# Mutating a minibinder against a Penaeus rhodanese-like protein

The target was a rhodanese-like domain-containing protein from Penaeus, possibly just one domain of it.

Target sequence: MNRLARIPLMIHGQVRCMNKISLQSSYRFSSLPPLPKDIDFAELKKELDNDGVTLIDVRLPKELYESGMIPKSKNILLQTLGVSILLPEEDFTDKFGFEKPDIDEPIVVMCLGGIRARTAQLAMIGAGYKNVRVYVGSYEDWLENGGPVVYPEVK

Starting minibinder: NNPNATLSLSQMSDMIKELLKMYGLEKHIEPTLILLKSFMIQVKRNKGTDRFSRKAIEGFLARVKVLHPKIKEEDMERLMEEYLNQ

The two are predicted to dock like this:
Amino acid sequence: MNRLARIPLMIHGQVRCMNKISLQSSYRFSSLPPLPKDIDFAELKKELDNDGVTLIDVRLPKELYESGMIPKSKNILLQTLGVSILLPEEDFTDKFGFEKPDIDEPIVVMCLGGIRARTAQLAMIGAGYKNVRVYVGSYEDWLENGGPVVYPEVK
Amino acid sequence: NNPNATLSLSQMSDMIKELLKMYGLEKHIEPTLILLKSFMIQVKRNKGTDRFSRKAIEGFLARVKVLHPKIKEEDMERLMEEYLNQ
Repeated sequence: MNRLARIPLMIHGQVRCMNKISLQSSYRFSSLPPLPKDIDFAELKKELDNDGVTLIDVRLPKELYESGMIPKSKNILLQTLGVSILLPEEDFTDKFGFEKPDIDEPIVVMCLGGIRARTAQLAMIGAGYKNVRVYVGSYEDWLENGGPVVYPEVK
Repeated sequence: NNPNATLSLSQMSDMIKELLKMYGLEKHIEPTLILLKSFMIQVKRNKGTDRFSRKAIEGFLARVKVLHPKIKEEDMERLMEEYLNQ
């Protein structure tokens, strides 16, 4: 039904000129699709144990060597992430030693405390990745919760 | 008001630094500029240009708003217009 419902009225003629512009302006600064909800320690550990997510650590390699890393996590430096995820599949695998995540694959990004991870999330979503969540608190939270750690091989 | 005005990467960087300094967010300048470079890669890939149209600037500022929800849209709009008009 409808009862007419449409009050074509004020919305269509004049509104299109003025209100539509105003609405688009407001939406433009907040027009990103809703970001996936952040993931916490308990959920991340469950997903990692079940191989349900790809965990990307955007810290510097030095941070991993010095402080350790989350088991099963993969490292892609934040500064080069935007270029790295545009590499052809074979080139990505040659450079990083693991397969480039599929565009629909569930991905979690992390860093030391969370700030760089939000940047990484936005960069990956901007490149077309559809399911990228942030591990809030990141490596600091993992350590505080007693999560297991591993160290990369030293050369 | 020039709907065809654009900004270079350098002008975008300056605008972003000014905006973040306005809010005491100097520590966040570097990660935000890394995001800007990633965003420019997508602009070049999708539009074939290394300049930022008004729409592209607004899209990037939406990302800055996600990073720093306290930044007022009025300040973003005013600063965008300042840079686009000069």

Every structure and binding outcome here was predicted computationally, and none was measured in an experiment.

## H28F and E58N

The starting design served as the reference. Its H28, in helix 2, lay against target I115, while E58, in helix 3, formed a salt bridge with target R28 and touched F29.

Together, H28F and E58N were predicted to diminish binding, so neither was kept. F28 still met I115, but N58 only rested against R28. Target F29 lost binder residues 58, 61 and 77 and gained K65. Giving up the charge pair may have loosened this edge of the interface.

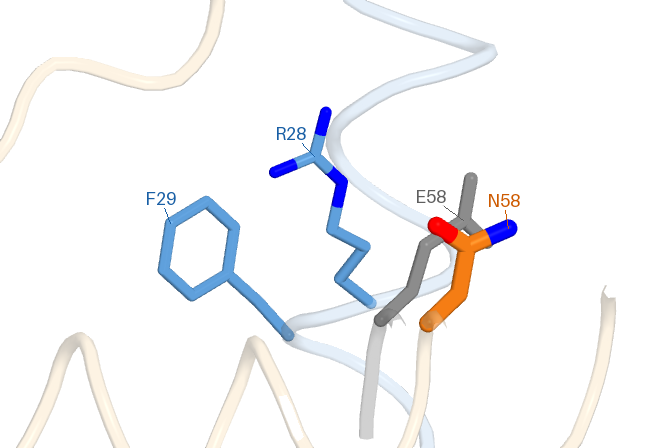
E58N beside target R28 and F29, with the old side chain gray, the new one orange and target residues blue. Dashes in these pictures mark polar contacts in a single prediction; a bond that most other predictions lack is treated as absent in the text.

## P31I and I34R

Both mutations fell in helix 2, where P31 grazed target I115 and T119, and I34 sat against L78 and Q79.

The predicted effect was strongly negative, and the complex could not be modelled reliably. Arginine may be hard to accommodate against a leucine, or the helix may have needed its proline.

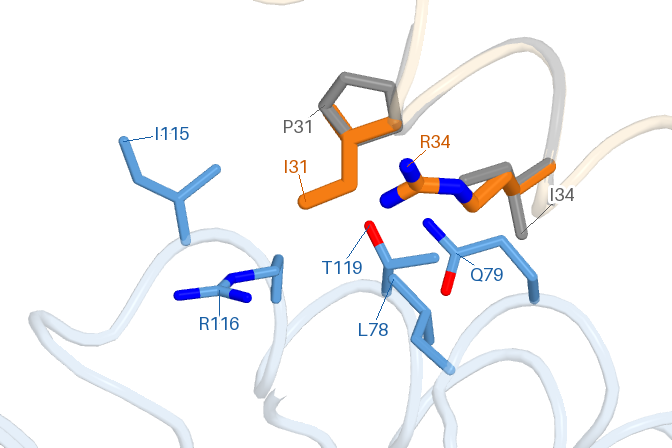
P31I and I34R overlaid on the reference pose, near target L78, Q79, I115 and T119.

## L19K and M22A

Neither L19 nor M22, both in helix 1, made consistent contact with the target.

The pair was predicted to boost binding, and this design became the reference. K19 and A22 also stayed clear of the target, but the binder shifted, bringing its R63 onto target L122 and its V66 onto R118. Any benefit was probably indirect, perhaps through how the helices settled together.

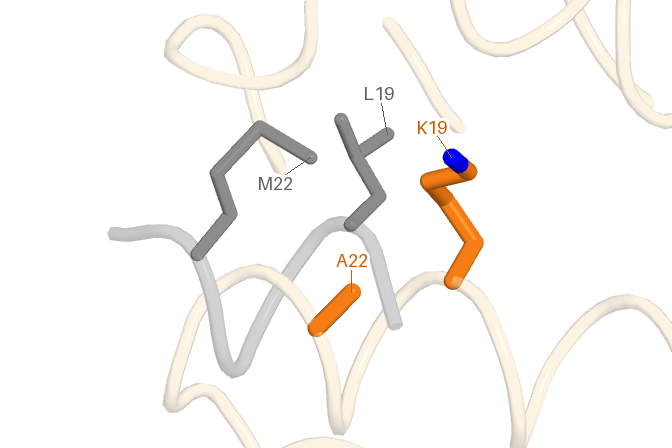
L19K and M22A, with no target residue near enough to draw.

## H28E and H68F

Binder H28 touched target I115, whereas H68, in the loop after helix 3, had no regular partner on the target.

This design was a better predicted binder and took over as the reference, carrying K19 and A22 with it. E28 stayed against I115, and F68 joined it there. A phenyl ring suits an isoleucine's nonpolar surface, which could explain the gain, although the glutamate may have contributed too.

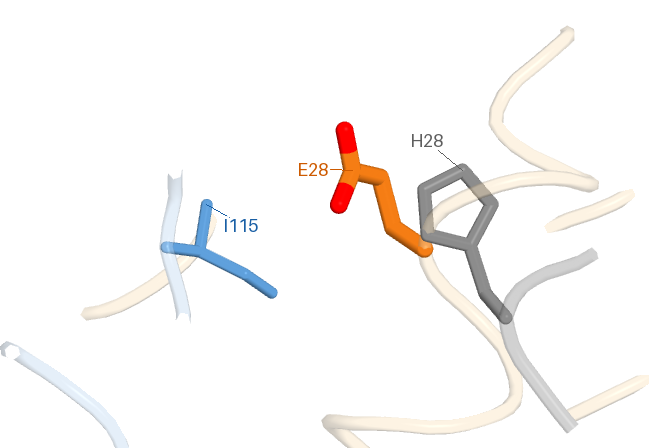
H28E beside target I115.

## S38H and Q42L

In helix 2, S38 brushed target G82 and A123, and Q42 covered G126 and A127.

Predicted binding fell sharply, and the reference stood. H38 and L42 sat against those same residues and V66 picked up target L32, but E28 and F68 both left I115. Extra bulk along the helix may have levered them away.

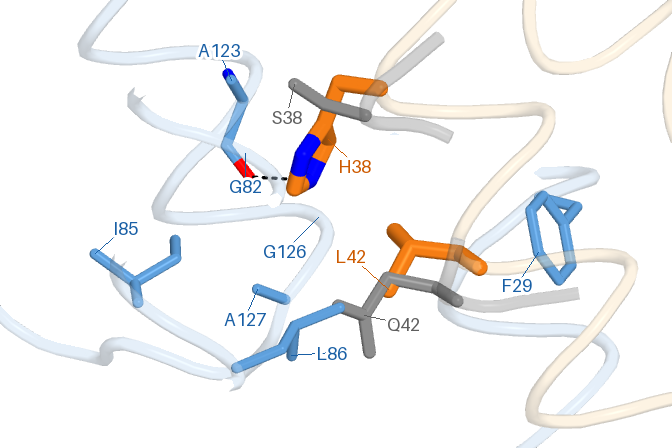
S38H and Q42L near target G82, A123, G126 and A127.

## A22M and S38H

This design restored methionine at binder position 22, away from the target, and again replaced the serine that skimmed target G82 and A123.

It was a much poorer predicted binder. H38 pressed against both residues and hydrogen-bonded to the backbone of target L78 and G82, yet the binder moved. The new bonds may not have repaid that displacement, and undoing M22A could have added to the cost.

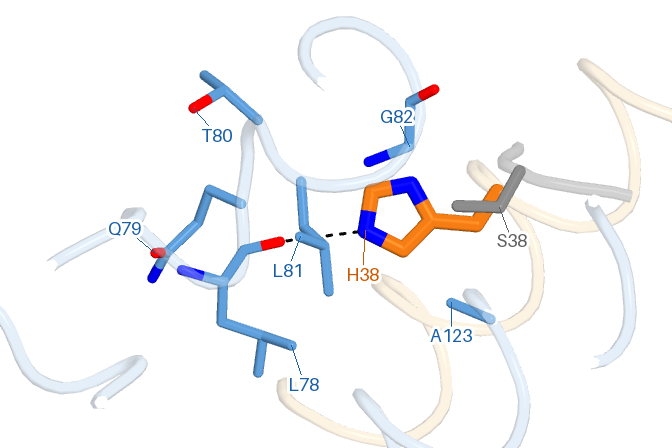
S38H among target L78, G82 and A123.

## E28Q and R45E

Toward opposite ends of helix 2, E28 rested on target I115 and R45 on L86.

These mutations were predicted to diminish binding greatly. In the altered pose, Q28 scarcely reached I115, although binder L67 now did, and E45 had no stable contact. Arginine's long aliphatic stem probably covered L86 in a way the shorter glutamate could not.

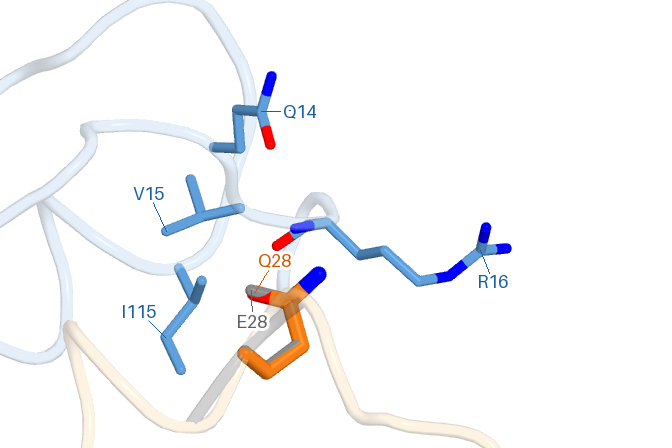
E28Q near target Q14, V15, R16 and I115, with the earlier binder overlaid on the new pose.

## S38H and A56D

Here the replacement of S38, lightly touching target G82 and A123, came with a mutation of A56, a helix 3 residue outside the interface.

The predicted effect was negative. H38 again bonded to the backbone of target L78 and G82, the pose changed, and D56 found no partner. Histidine had now accompanied losses alongside three different mutations, suggesting that it was too large here, although it was never tried alone.

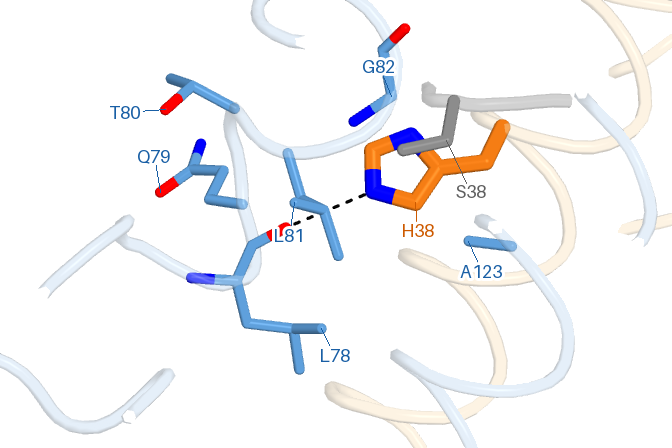
S38H against target L78, G82 and A123.

## E58R and G59S

In the reference, E58 leaned on target F29, and neighboring G59 just reached S31.

Mutating both gave a poorer predicted binder. R58 and S59 kept the same partners, so the contacts offered no explanation. A positive charge near target R28 might have been unfavorable.

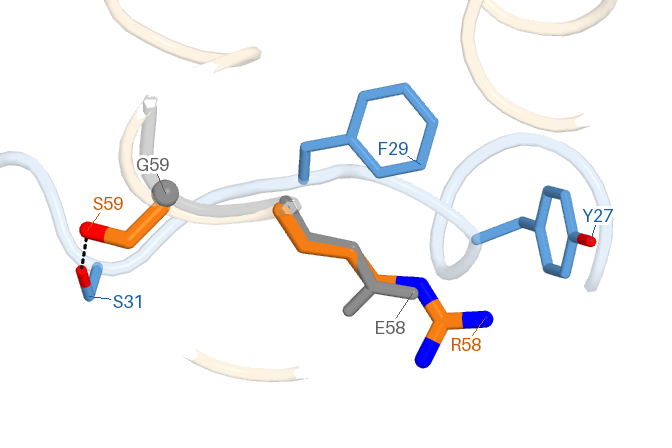
E58R and G59S near target Y27, F29 and S31.

## R63A and F68V

Binder R63 hydrogen-bonded to the backbone of target S31 and lay along L32 and L122, while F68 covered I115.

The outcome was a large drop in predicted binding. A63 kept only a faint touch on L122, and V68 lost I115. As the pose shifted, helix 2 gained contacts with target G82, T119 and A123, but its L35 left T119. Both replacements were probably too short to reach their surfaces.

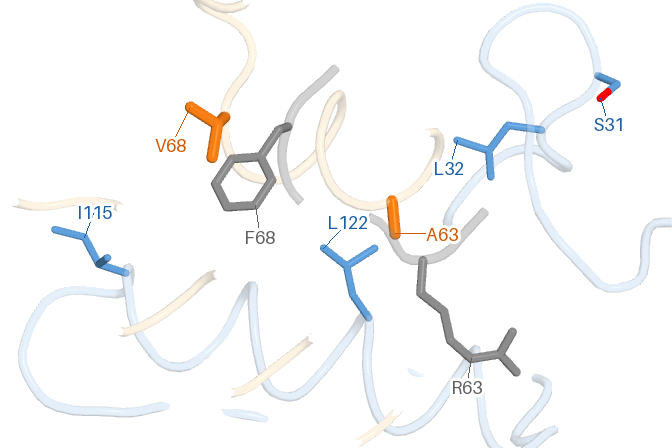
R63A and F68V with target S31, L32, I115 and L122.

## E28Q and E74Q

These mutations neutralized two binder glutamates: E28, against target I115, and E74, in helix 4 and without a lasting target contact.

Their predicted effect was markedly negative. Q28 still met I115, though the binder had moved. Local packing did not explain the loss, but negative charge may have helped near target R116 and R118.

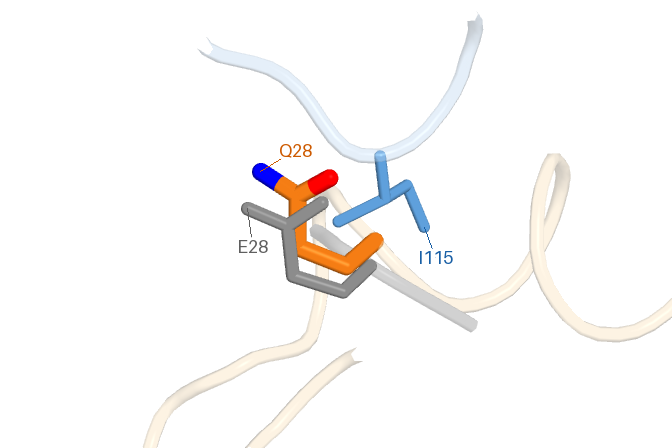
E28Q next to target I115.

## Q42Y and E74Q

The same distant mutation at E74 was paired with replacement of Q42, which lay over target G126 and A127.

Again, the design was a far poorer predicted binder. Y42 kept both contacts in a displaced pose. Glycine and alanine offer a fairly flat surface that may not have accommodated the ring, but E74Q, shared with the previous design, could also have been responsible.

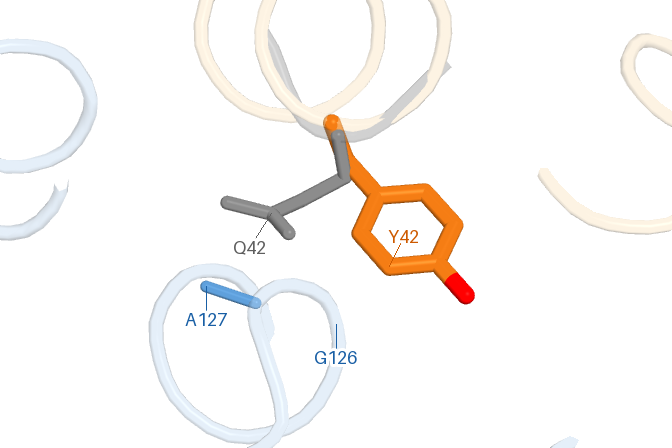
Q42Y over target G126 and A127, with the earlier binder overlaid on the new pose.

## L35I and V66T

Binder L35 nestled among target T119, L122 and A123, and V66 touched the target's L35, R118 and L122.

Though conservative, the mutations were predicted to diminish binding severely, and no dependable pose emerged. Isoleucine branches closer to the backbone than leucine, and threonine swaps a methyl for a hydroxyl. Either could have disturbed the nonpolar packing around L122.

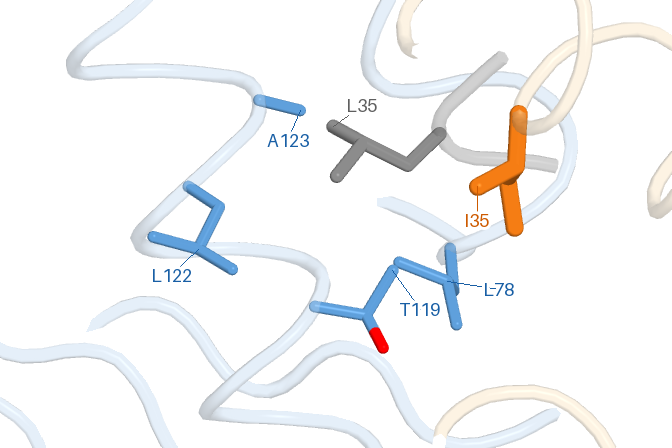
L35I near target L78, T119, L122 and A123.

## A62L and F68Y

In helix 3, A62 sat against target F29, and in the following loop F68 rested on I115.

The predicted effect was heavily negative. L62 added target L32 to its contacts, but Y68 and E28 both came off I115. The tyrosine hydroxyl may have fitted poorly, or the larger leucine may have tilted the binder.

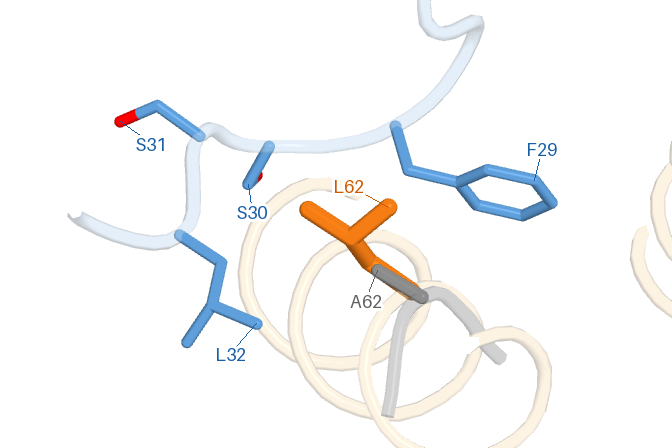
A62L beside target F29, S30, S31 and L32.

## E28K and I41V

Binder E28 contacted target I115, while I41, further along helix 2, grazed V83 and L86.

The resulting design was a much poorer predicted binder. K28 and V41 only brushed I115 and L86, respectively, while R45 left L86 and F68 left I115. Repulsion from nearby target arginines could have contributed, as could the shorter side chain at 41.

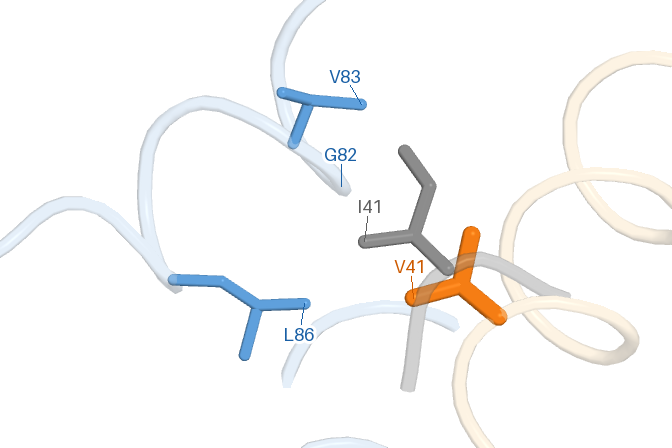
I41V near target G82, V83 and L86.

## L35V and E73L

Binder L35 was seated on target T119, L122 and A123, and E73, in helix 4, skimmed S25, S26 and Y27.

Predicted binding dropped steeply, leaving no trustworthy pose to inspect. Both beta-branched replacements at 35 had now coincided with this result, suggesting that leucine's shape mattered, though each came with another mutation.

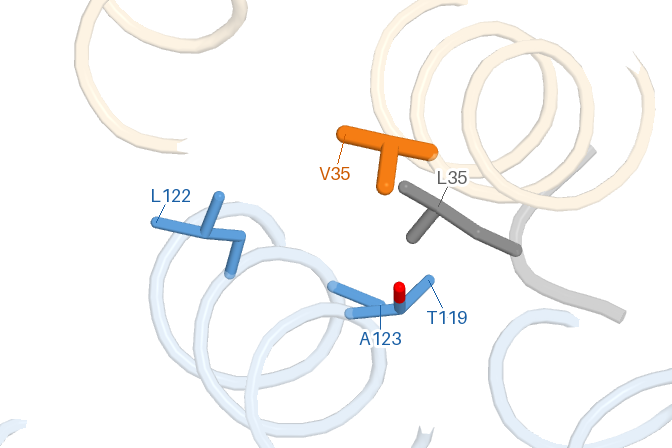
L35V facing target T119, L122 and A123.

## What the target favored

The best design carried L19K, M22A, H28E and H68F. It was a far better predicted binder than the start, with a confidently modelled interface.

Final sequence: NNPNATLSLSQMSDMIKEKLKAYGLEKEIEPTLILLKSFMIQVKRNKGTDRFSRKAIEGFLARVKVLFPKIKEEDMERLMEEYLNQ

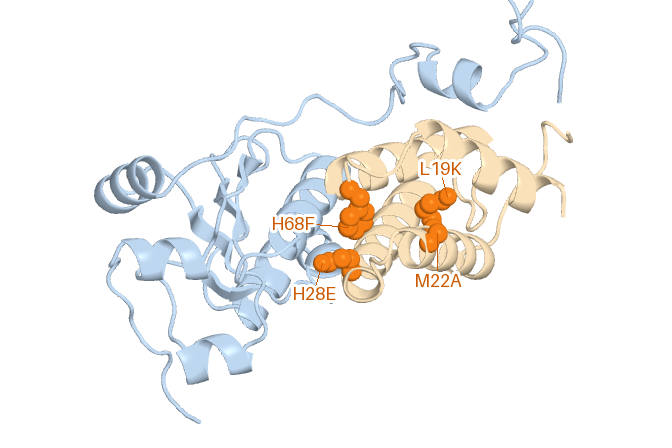
The final complex, with the target pale blue, the binder pale orange and mutated side chains as orange spheres.

The predictions favored nonpolar packing by binder L35, V66 and L67 around target L122, and by I34 on target L78. Target I115 was best served by phenylalanine at 68, alongside P31 and an acidic residue at 28. Long arginines suited positions 45 and 63, reaching target L86 and the S31 backbone. E58, L61 and a small A62 covered target F29, while Q42 lay over G126 and A127. Away from the interface, the preferred combination was K19 with A22, keeping E74.

Because mutations came in pairs, individual preferences remained inferences. The predictions argued against extra bulk at 38, 42 or 62, beta-branching at 35, arginine at 34, threonine at 66, shortening 41, 45 or 63, valine or tyrosine at 68, and removing the negative charge at 28 or 58.